Researcher: The target is an HTH hxlR-type domain-containing protein from Bradyrhizobium.

Target sequence: MKPVCLEPRSAAVLARMVAADRPVSAMEIGRDSGLYPNGTSQTWAELGLSLAGPLLEHRLAFKAGRRPIQFDITERGRIAIALFRIIATRQFETAQRKEVVSS

Starting antibody Fv, numbered sequentially along each chain: VH: DVQLQESGPGLVKPSQSLSLTCTVTGYSITSESSWNWIRQFPGNELEWMGYINSNGRTNYNPSLKSRISITRDTSKNQFFLQLNPVTTEDTATYYCARWHGINPGKTYWGQGTLVTVSA VL: DIKMTQSPSLMSASPGEKVTMTCSASSSVSMVYWYQQKPRSSPKPWIYLASNLFSGVPARFSGSGSGTSYSLTISSMEAEDAATYYCQQYYNRRATFGAGTKLEIK

In silico complex, binder last:
Amino acid sequence: MKPVCLEPRSAAVLARMVAADRPVSAMEIGRDSGLYPNGTSQTWAELGLSLAGPLLEHRLAFKAGRRPIQFDITERGRIAIALFRIIATRQFETAQRKEVVSS
Amino acid sequence: DVQLQESGPGLVKPSQSLSLTCTVTGYSITSESSWNWIRQFPGNELEWMGYINSNGRTNYNPSLKSRISITRDTSKNQFFLQLNPVTTEDTATYYCARWHGINPGKTYWGQGTLVTVSA
Amino acid sequence: DIKMTQSPSLMSASPGEKVTMTCSASSSVSMVYWYQQKPRSSPKPWIYLASNLFSGVPARFSGSGSGTSYSLTISSMEAEDAATYYCQQYYNRRATFGAGTKLEIK
């Protein structure tokens, strides 16, 4: 499976979908993003639809319901977030290696 | 280090309830992971039984759905298996395991505990 | 539910031989894991996401595959590699294991 280049905001939504362990609504996606803490159900739903768009486009999530509209992570999405976390962990460990400094 | 330790009665009578505890140290069960029960039958076949997620949500193997319950006590950092009623076919070694749904390189199993179901 | 079929159920290899065992899924899967188990021990995580070695697993081990066909390979058999190997898939919040391949040293 080729790695999917995943933007941090998309990774955050996928991670929350995994943690929820069920289909989630657009309102939940928007509310739980923290990007609009003083929102309403309607403004959170609009934000959630916007955040879900790239996931649908890349088949990382799918519409799992319509009353209300709900989204769930695909197998492709599970691989994408898993690889994102593996890559991030490897980059962190590499950055913690210090170059030998001649003193 | 994350450690998991199974405990509970090693002998259970048919038609009664099997109850096991997994005690977790070195990691909070409310942190990002799924907390699983797996069993291994005398013929070495492995069966995933189900899990409880970090948010308390459960998913069960459909073959066990009418008999299984997985619960937790976050204050003791423990999660539990109940299987009721049991038959001799439930004789197995029971393992608890941490599977990380997002970082699959972080997986840990307990030592296992043998449960015999016998009259 | 997706069935995982492991082949062969039993095999033997001499030290230094290349070993390959297979795991077939009844439908396409992506999240495949391998475990090593020795007598009186719990299964040990060995390979994740088909091809990534867990920490501490010797480099002579490798995994490959996609879709419905997966394999575990040992480039050069060592006595300590004698064990039973299980594949496991995760799909739609559920997991299933293969029946295992028992690998013996000759």
């Amino acid at each position: 499976m080729k790695p999917v280049c995943l933007e941090p905001r998309s990774a955050a939504v996928l991670a929350r979908m995994v943690a929820a362990d069920r289909p989630v609504s657009a309102m939940e996606i928007g509310r739980d993003s923290g990007l609009y803490p003083n929102g309403t159900s309607q403004t959170w739903a609009e934000l959630g639809l916007s955040l879900a768009g790239p996931l649908l486009e890349h088949r990382l999530a799918f519409k799992a319901g319509r009353r209300p509209i709900q989204f769930d992570i695909t197998e492709r999405g599970r691989i994408a977030i898993a690889l994102f976390r593996i890559i991030a962990t490897r980059q962190f460990e590499t950055a913690q290696r210090k170059e030998v400094v001649s003193s | 280090d994350v450690q998991l330790q199974e405990s509970g009665p090693g002998l259970v009578k048919p038609s009664q309830s099997l109850s096991l505890t997994c005690t977790v140290t070195g990691y909070s069960i409310t942190s990002e992971s799924s907390w699983n029960w797996i069993r291994q039958f005398p013929g070495n076949e492995l069966e995933w039984m189900g899990y409880i997620n970090s948010n308390g949500r459960t998913n069960y193997n459909p073959s066990l759905k009418s008999r299984i319950s997985i619960t937790r006590d976050t204050s003791k950092n423990q999660f539990f298996l109940q299987l009721n009623p049991v038959t001799t076919e439930d004789t197995a070694t029971y393992y608890c395991a941490r599977w990380h749904g997002i970082n699959p390189g972080k997986t840990y199993w307990g030592q296992g505990t043998l449960v015999t179901v016998s009259a | 539910d997706i069935k995982m079929t492991q082949s062969p159920s039993l095999m033997s290899a001499s030290p230094g031989e290349k070993v390959t065992m297979t795991c077939s899924a009844s439908s396409s899967v992506s999240m495949v894991y391998w475990y090593q188990q020795k007598p009186r021990s719990s299964p040990k995580p060995w390979i994740y996401l088909a091809s990534n070695l867990f920490s501490g697993v010797p480099a002579r081990f490798s995994g490959s595959g996609s879709g419905t066909s997966y394999s575990l390979t040992i480039s050069s058999m060592e006595a300590e590699d004698a064990a039973t190997y299980y594949c496991q898939q995760y799909y739609n919040r559920r997991a299933t294991f293969g029946a295992g391949t028992k690998l013996e040293i000759k």

Modeller: Every structure here, and the effect of every swap, is inferred from computational prediction rather than measured.

Researcher: What does heavy-chain I102T + light-chain S30I do?

Modeller: It ranks about level with the start, which remains the current lead. In CDR-H3, Thr102 keeps isoleucine's contacts with the target's Ala15, Val18, Ile81 and Arg85, and adds a hydrogen bond to that arginine. In CDR-L1, Ile30 rests against target Ile79, as serine does. The extra bond and larger nonpolar side chain bring no net gain together, though their separate effects are unknown.

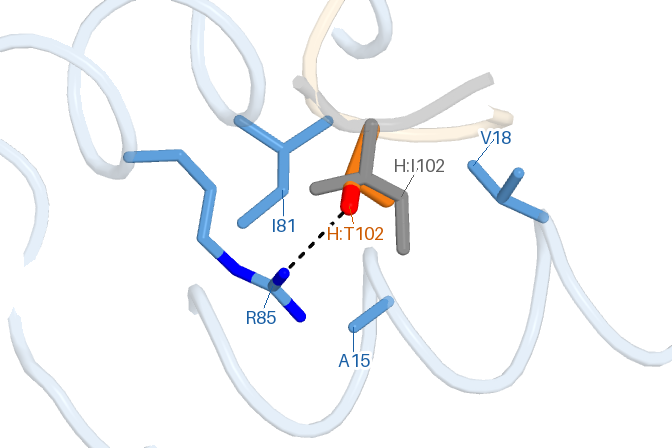
Heavy-chain I102T beside target Ala15, Val18, Ile81 and Arg85, with the old side chain gray, the new one orange and target residues blue. Only one of the repeated predictions is pictured each time, with dashes for its possible hydrogen bonds; some don't hold up in repeat predictions, and the text doesn't count them.

Researcher: How about heavy-chain I102F + light-chain L49R?

Modeller: That design is a far poorer predicted binder. Beforehand, Ile102 lies against the largely nonpolar patch around target Val18, while Leu49 in CDR-L2 grazes target Ile79, Ala82, Leu83 and Ile86. Afterwards, the antibody cannot be placed reliably, so there are no new contacts to read. The ring may be too bulky, or arginine's charge may be unwelcome beside a hydrophobic surface, but neither swap can be blamed alone.

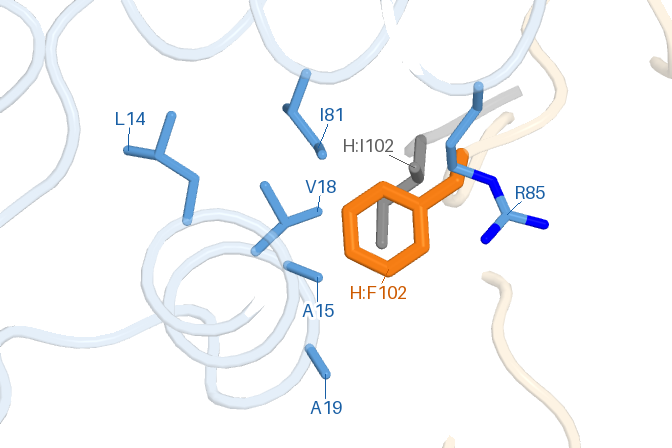
Heavy-chain I102F with target Leu14, Ala15, Val18, Ala19, Ile81 and Arg85.

Researcher: What happens with light-chain N52Y?

Modeller: It comes out ahead in the prediction and becomes the current lead. Asn52 in CDR-L2 only brushes target Arg90, whereas tyrosine lies against Leu83, Ile86 and Arg90, along one face of a target helix. The larger ring probably helps by covering nonpolar surface that the short, polar asparagine cannot reach.

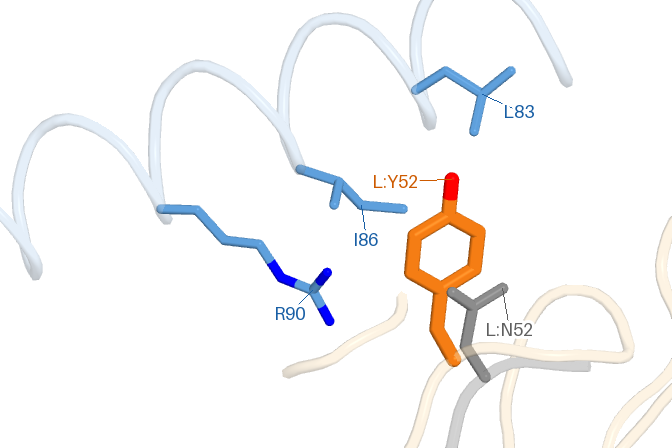
Light-chain N52Y with target Leu83, Ile86 and Arg90.

Researcher: With Tyr52 carried forward, what does light-chain R93S do?

Modeller: The design ranks far worse than the current lead. Arg93 in CDR-L3 forms salt bridges with the target's Asp21 and Asp72, despite the nearby positive charge of target Arg78. With serine, the prediction finds no trustworthy arrangement of the complex. Serine has neither the charge nor the reach to link those acids, which likely explains the drop.

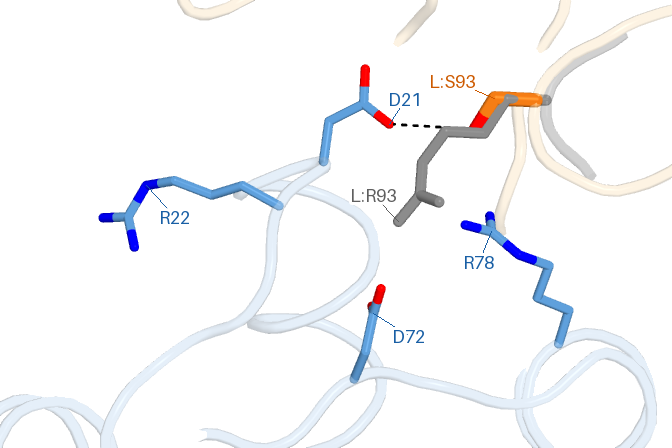
Light-chain R93S with target Asp21, Arg22, Asp72 and Arg78.

Researcher: And light-chain Y91E, in the same loop?

Modeller: It comes out behind in the prediction, so Tyr91 stays. The tyrosine leans on Glu75 in a target helix. Glutamate still touches that residue, but brings one negative charge close to another, and repulsion is the plausible cost.

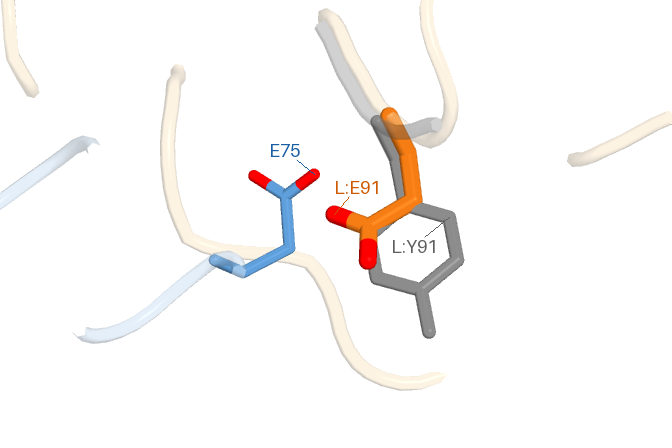
Light-chain Y91E with target Glu75.

Researcher: How does light-chain Y52F fare?

Modeller: Its ranking is essentially unchanged, and the current lead keeps tyrosine. Phenylalanine covers the same target residues, Leu83, Ile86 and Arg90. Since it lacks only the hydroxyl, the ring appears to be the useful part of Tyr52.

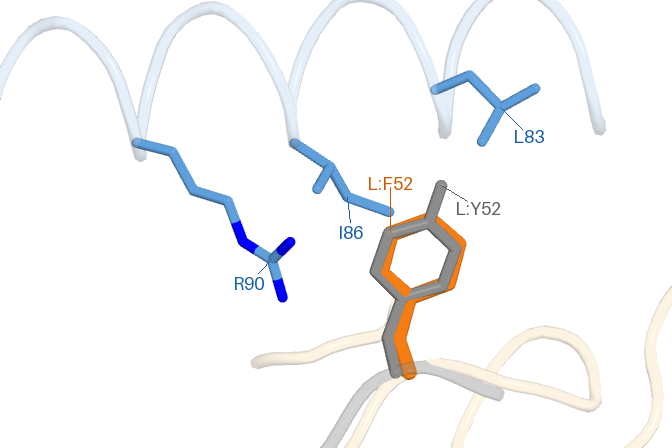
Light-chain Y52F with target Leu83, Ile86 and Arg90.

Researcher: What about heavy-chain R57K?

Modeller: Lysine makes it a poorer predicted binder. Arg57 in CDR-H2 lies along Asp21 and Arg22 in a target loop and hydrogen bonds to the backbone of Asp21. Lysine loses that bond and only skims target Ala20, Asp21 and Arg22. Both side chains are positive, so what matters is probably arginine's flat, hydrogen-bonding guanidinium group, even with the like charge of target Arg22 close by.

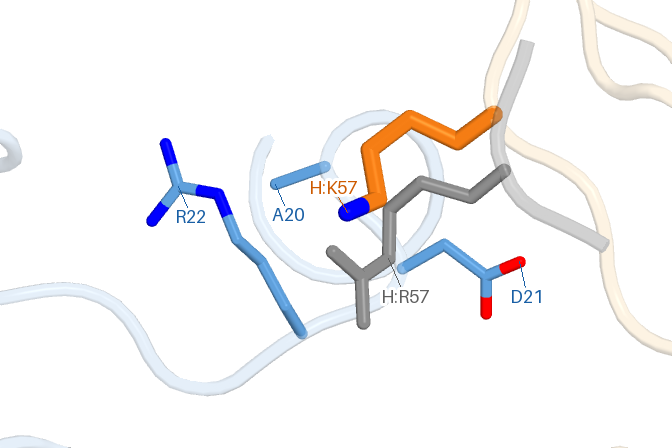
Heavy-chain R57K with target Ala20, Asp21 and Arg22.

Researcher: What comes of heavy-chain N103L?

Modeller: It comes out about even with the current lead and is not kept. Asn103 in CDR-H3 has only glancing contact with target Arg85 and Thr89. Leucine settles against Arg85, but light-chain Tyr48 loses its contact with target Ile86, and light-chain Tyr52 its contact with target Arg90. The local gain may be offset by those losses.

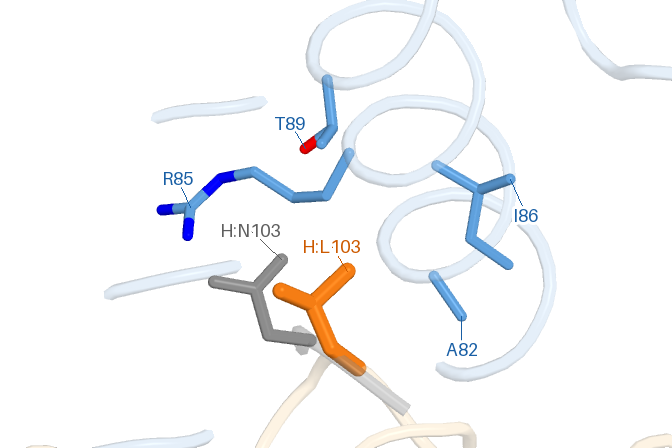
Heavy-chain N103L with target Ala82, Arg85, Ile86 and Thr89.

Researcher: And heavy-chain N103T?

Modeller: This is neither a better nor a poorer predicted binder, so Asn103 stays. Threonine just grazes target Arg85 and gives up the faint contact with Thr89. Trading one small, neutral polar side chain for another seems to matter little at such a loosely engaged position.

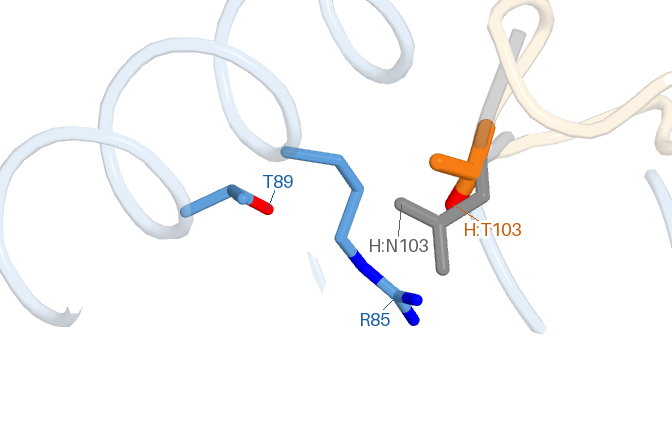
Heavy-chain N103T with target Arg85 and Thr89.

Researcher: What does light-chain Y52H do?

Modeller: The design ranks about the same, and tyrosine is retained. Of the ring's three target partners, histidine keeps Ile86 but not Leu83 or Arg90. Elsewhere, light-chain Met31 picks up a contact with target Ile79, which may compensate. Tyrosine, phenylalanine and histidine all perform similarly, suggesting that a ring reaching target Ile86 may be enough.

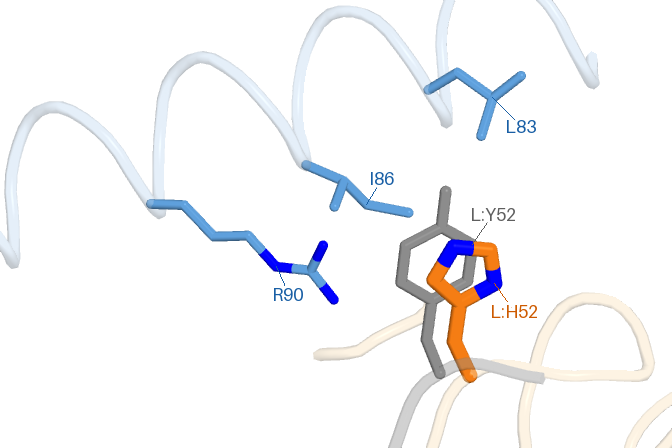
Light-chain Y52H with target Leu83, Ile86 and Arg90.

Researcher: How does heavy-chain H100N + N103D compare?

Modeller: It is a better predicted binder, and both swaps join light-chain Tyr52 in the current lead. The contacts do not explain why. Position 100 in CDR-H3 has no consistent contact with the target before or after, and position 103 goes from brushing target Arg85 and Thr89 to having none either. A negative charge in the neighborhood of Arg85 could help, as could a change in the loop's shape, but neither swap can be credited separately.

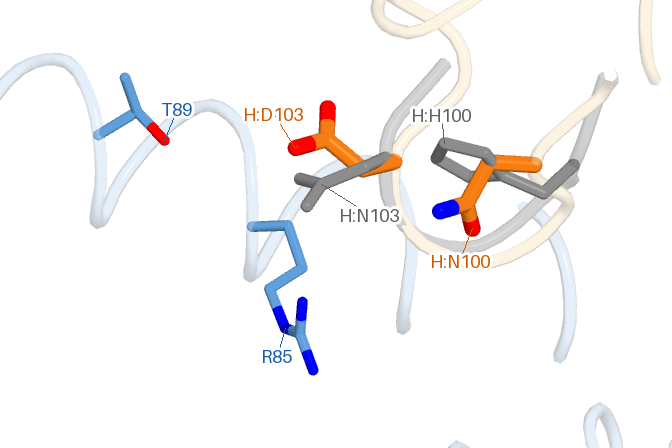
Heavy-chain H100N + N103D with target Arg85 and Thr89.

Researcher: On that background, what about heavy-chain Y51F?

Modeller: That comes out far behind in the prediction. Tyr51 in CDR-H2 both touches target Asp21 and hydrogen bonds to it. Phenylalanine keeps the touch but has no hydroxyl to make the bond. Heavy-chain Asn53 also loses contact with target Asp21, and light-chain Tyr90 with target Arg78, so the bond may help position the surrounding interface. The same chemical change is neutral at light-chain position 52, where the hydroxyl has no hydrogen-bond partner on the target.

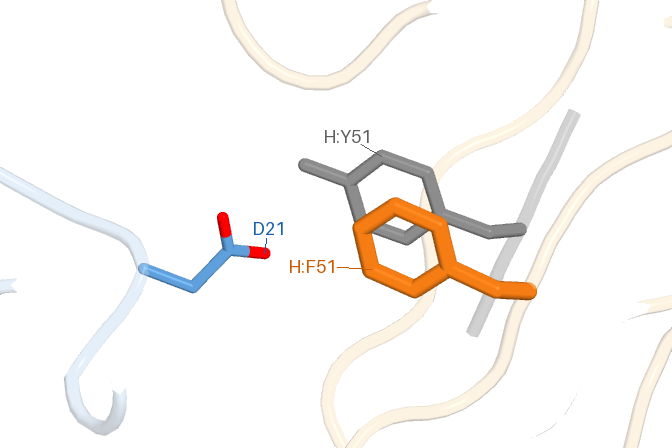
Heavy-chain Y51F with target Asp21.

Researcher: What is the result of light-chain L49I + Y91R?

Modeller: It ranks roughly level with the current lead, and neither swap is kept. Ile49, like leucine, only skims the target helix around Ala82 and Ile86. Arg91 rests on target Glu75 as tyrosine does, without forming a salt bridge despite the opposite charges. Meanwhile, light-chain Ser30 and the backbone of light-chain Asn92 lose their hydrogen bonds to Glu75. Those losses might cancel any attraction, although the paired swaps leave this uncertain.

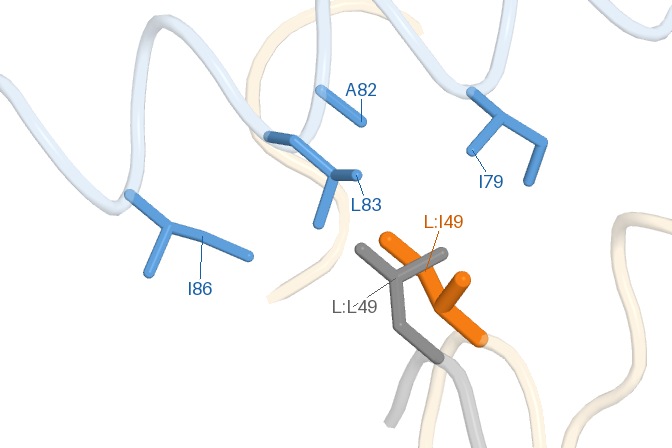
Light-chain L49I with target Ile79, Ala82, Leu83 and Ile86.

Researcher: How about heavy-chain P104V?

Modeller: This design ranks better and becomes the current lead. Proline and valine at this CDR-H3 position both sit against target Ala82, and heavy-chain Arg57 loses some contact with target Asp21, so the contacts offer no clear reason. Valine stays small and nonpolar while removing proline's backbone constraint, which may let the loop settle more comfortably.

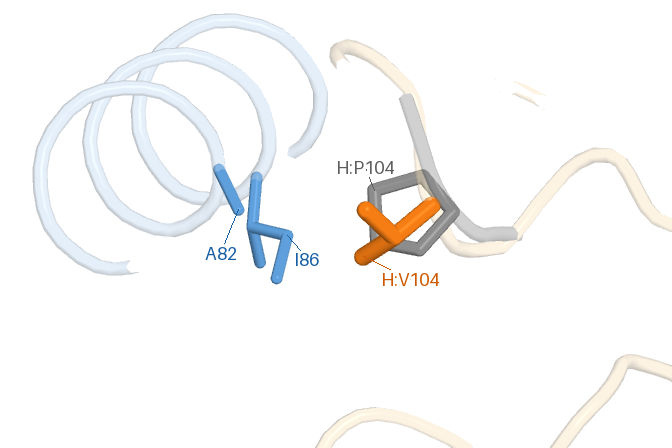
Heavy-chain P104V with target Ala82 and Ile86.

Researcher: With Val104 carried forward, what does light-chain Y91N do?

Modeller: It comes out about even in the prediction, so Tyr91 remains. Asparagine keeps the contact with target Glu75, and heavy-chain Arg57 again lies against target Asp21. The ring seems dispensable here, which supports the idea that glutamate's negative charge is what sets Y91E back.

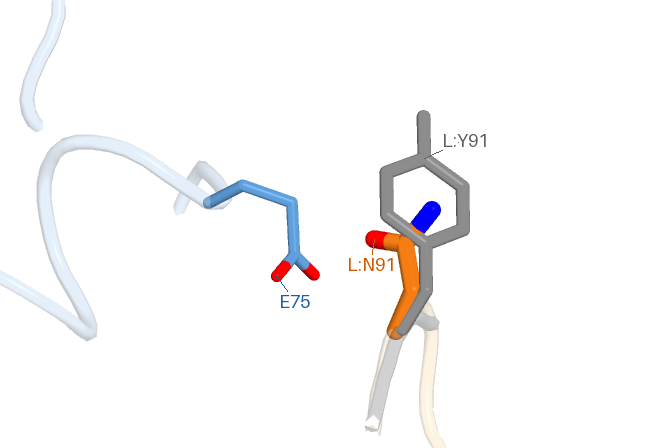
Light-chain Y91N with target Glu75.

Researcher: Which design is best overall?

Modeller: The one carrying light-chain N52Y and heavy-chain H100N + N103D + P104V. It is a far better predicted binder than the start, with moderate confidence in its modelled interface. In this complex, heavy-chain Asp103 forms a salt bridge with target Arg85, which pairs with heavy-chain Glu32 in the starting design.

Its sequence is: VH: DVQLQESGPGLVKPSQSLSLTCTVTGYSITSESSWNWIRQFPGNELEWMGYINSNGRTNYNPSLKSRISITRDTSKNQFFLQLNPVTTEDTATYYCARWNGIDVGKTYWGQGTLVTVSA VL: DIKMTQSPSLMSASPGEKVTMTCSASSSVSMVYWYQQKPRSSPKPWIYLASYLFSGVPARFSGSGSGTSYSLTISSMEAEDAATYYCQQYYNRRATFGAGTKLEIK

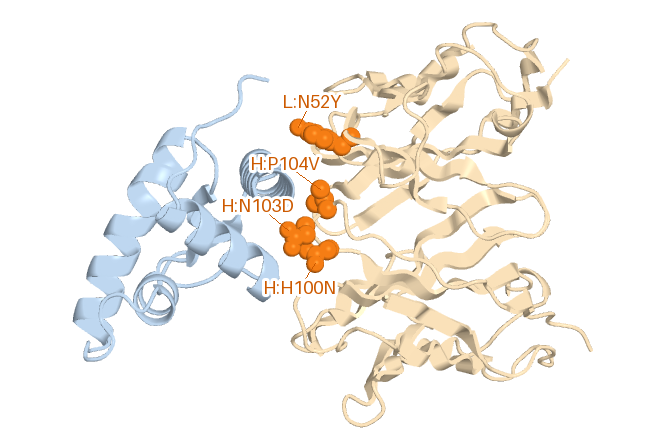
The whole final complex, with the target pale blue, the binder pale orange and the side chains that differ from the start as orange spheres.

Researcher: So what does this target want from a binder?

Modeller: The predictions favor precise polar contacts around target Asp21. That means tyrosine with its hydroxyl at heavy-chain 51, arginine at heavy-chain 57 to reach the target backbone, and arginine at light-chain 93 to bridge target Asp21 and Asp72.

Along the target helix from Ala82 to Arg90, they favor a ring at light-chain 52 and valine over proline at heavy-chain 104. Heavy-chain Asn100 and Asp103 are favored as a pair, while light-chain 91 accepts either tyrosine or asparagine.

They disfavor an acid at light-chain 91 beside target Glu75, and the combination of phenylalanine at heavy-chain 102 with arginine at light-chain 49. Above all, they argue against giving up the hydrogen bonds and salt bridges around target Asp21, even through swaps as conservative as tyrosine to phenylalanine or arginine to lysine.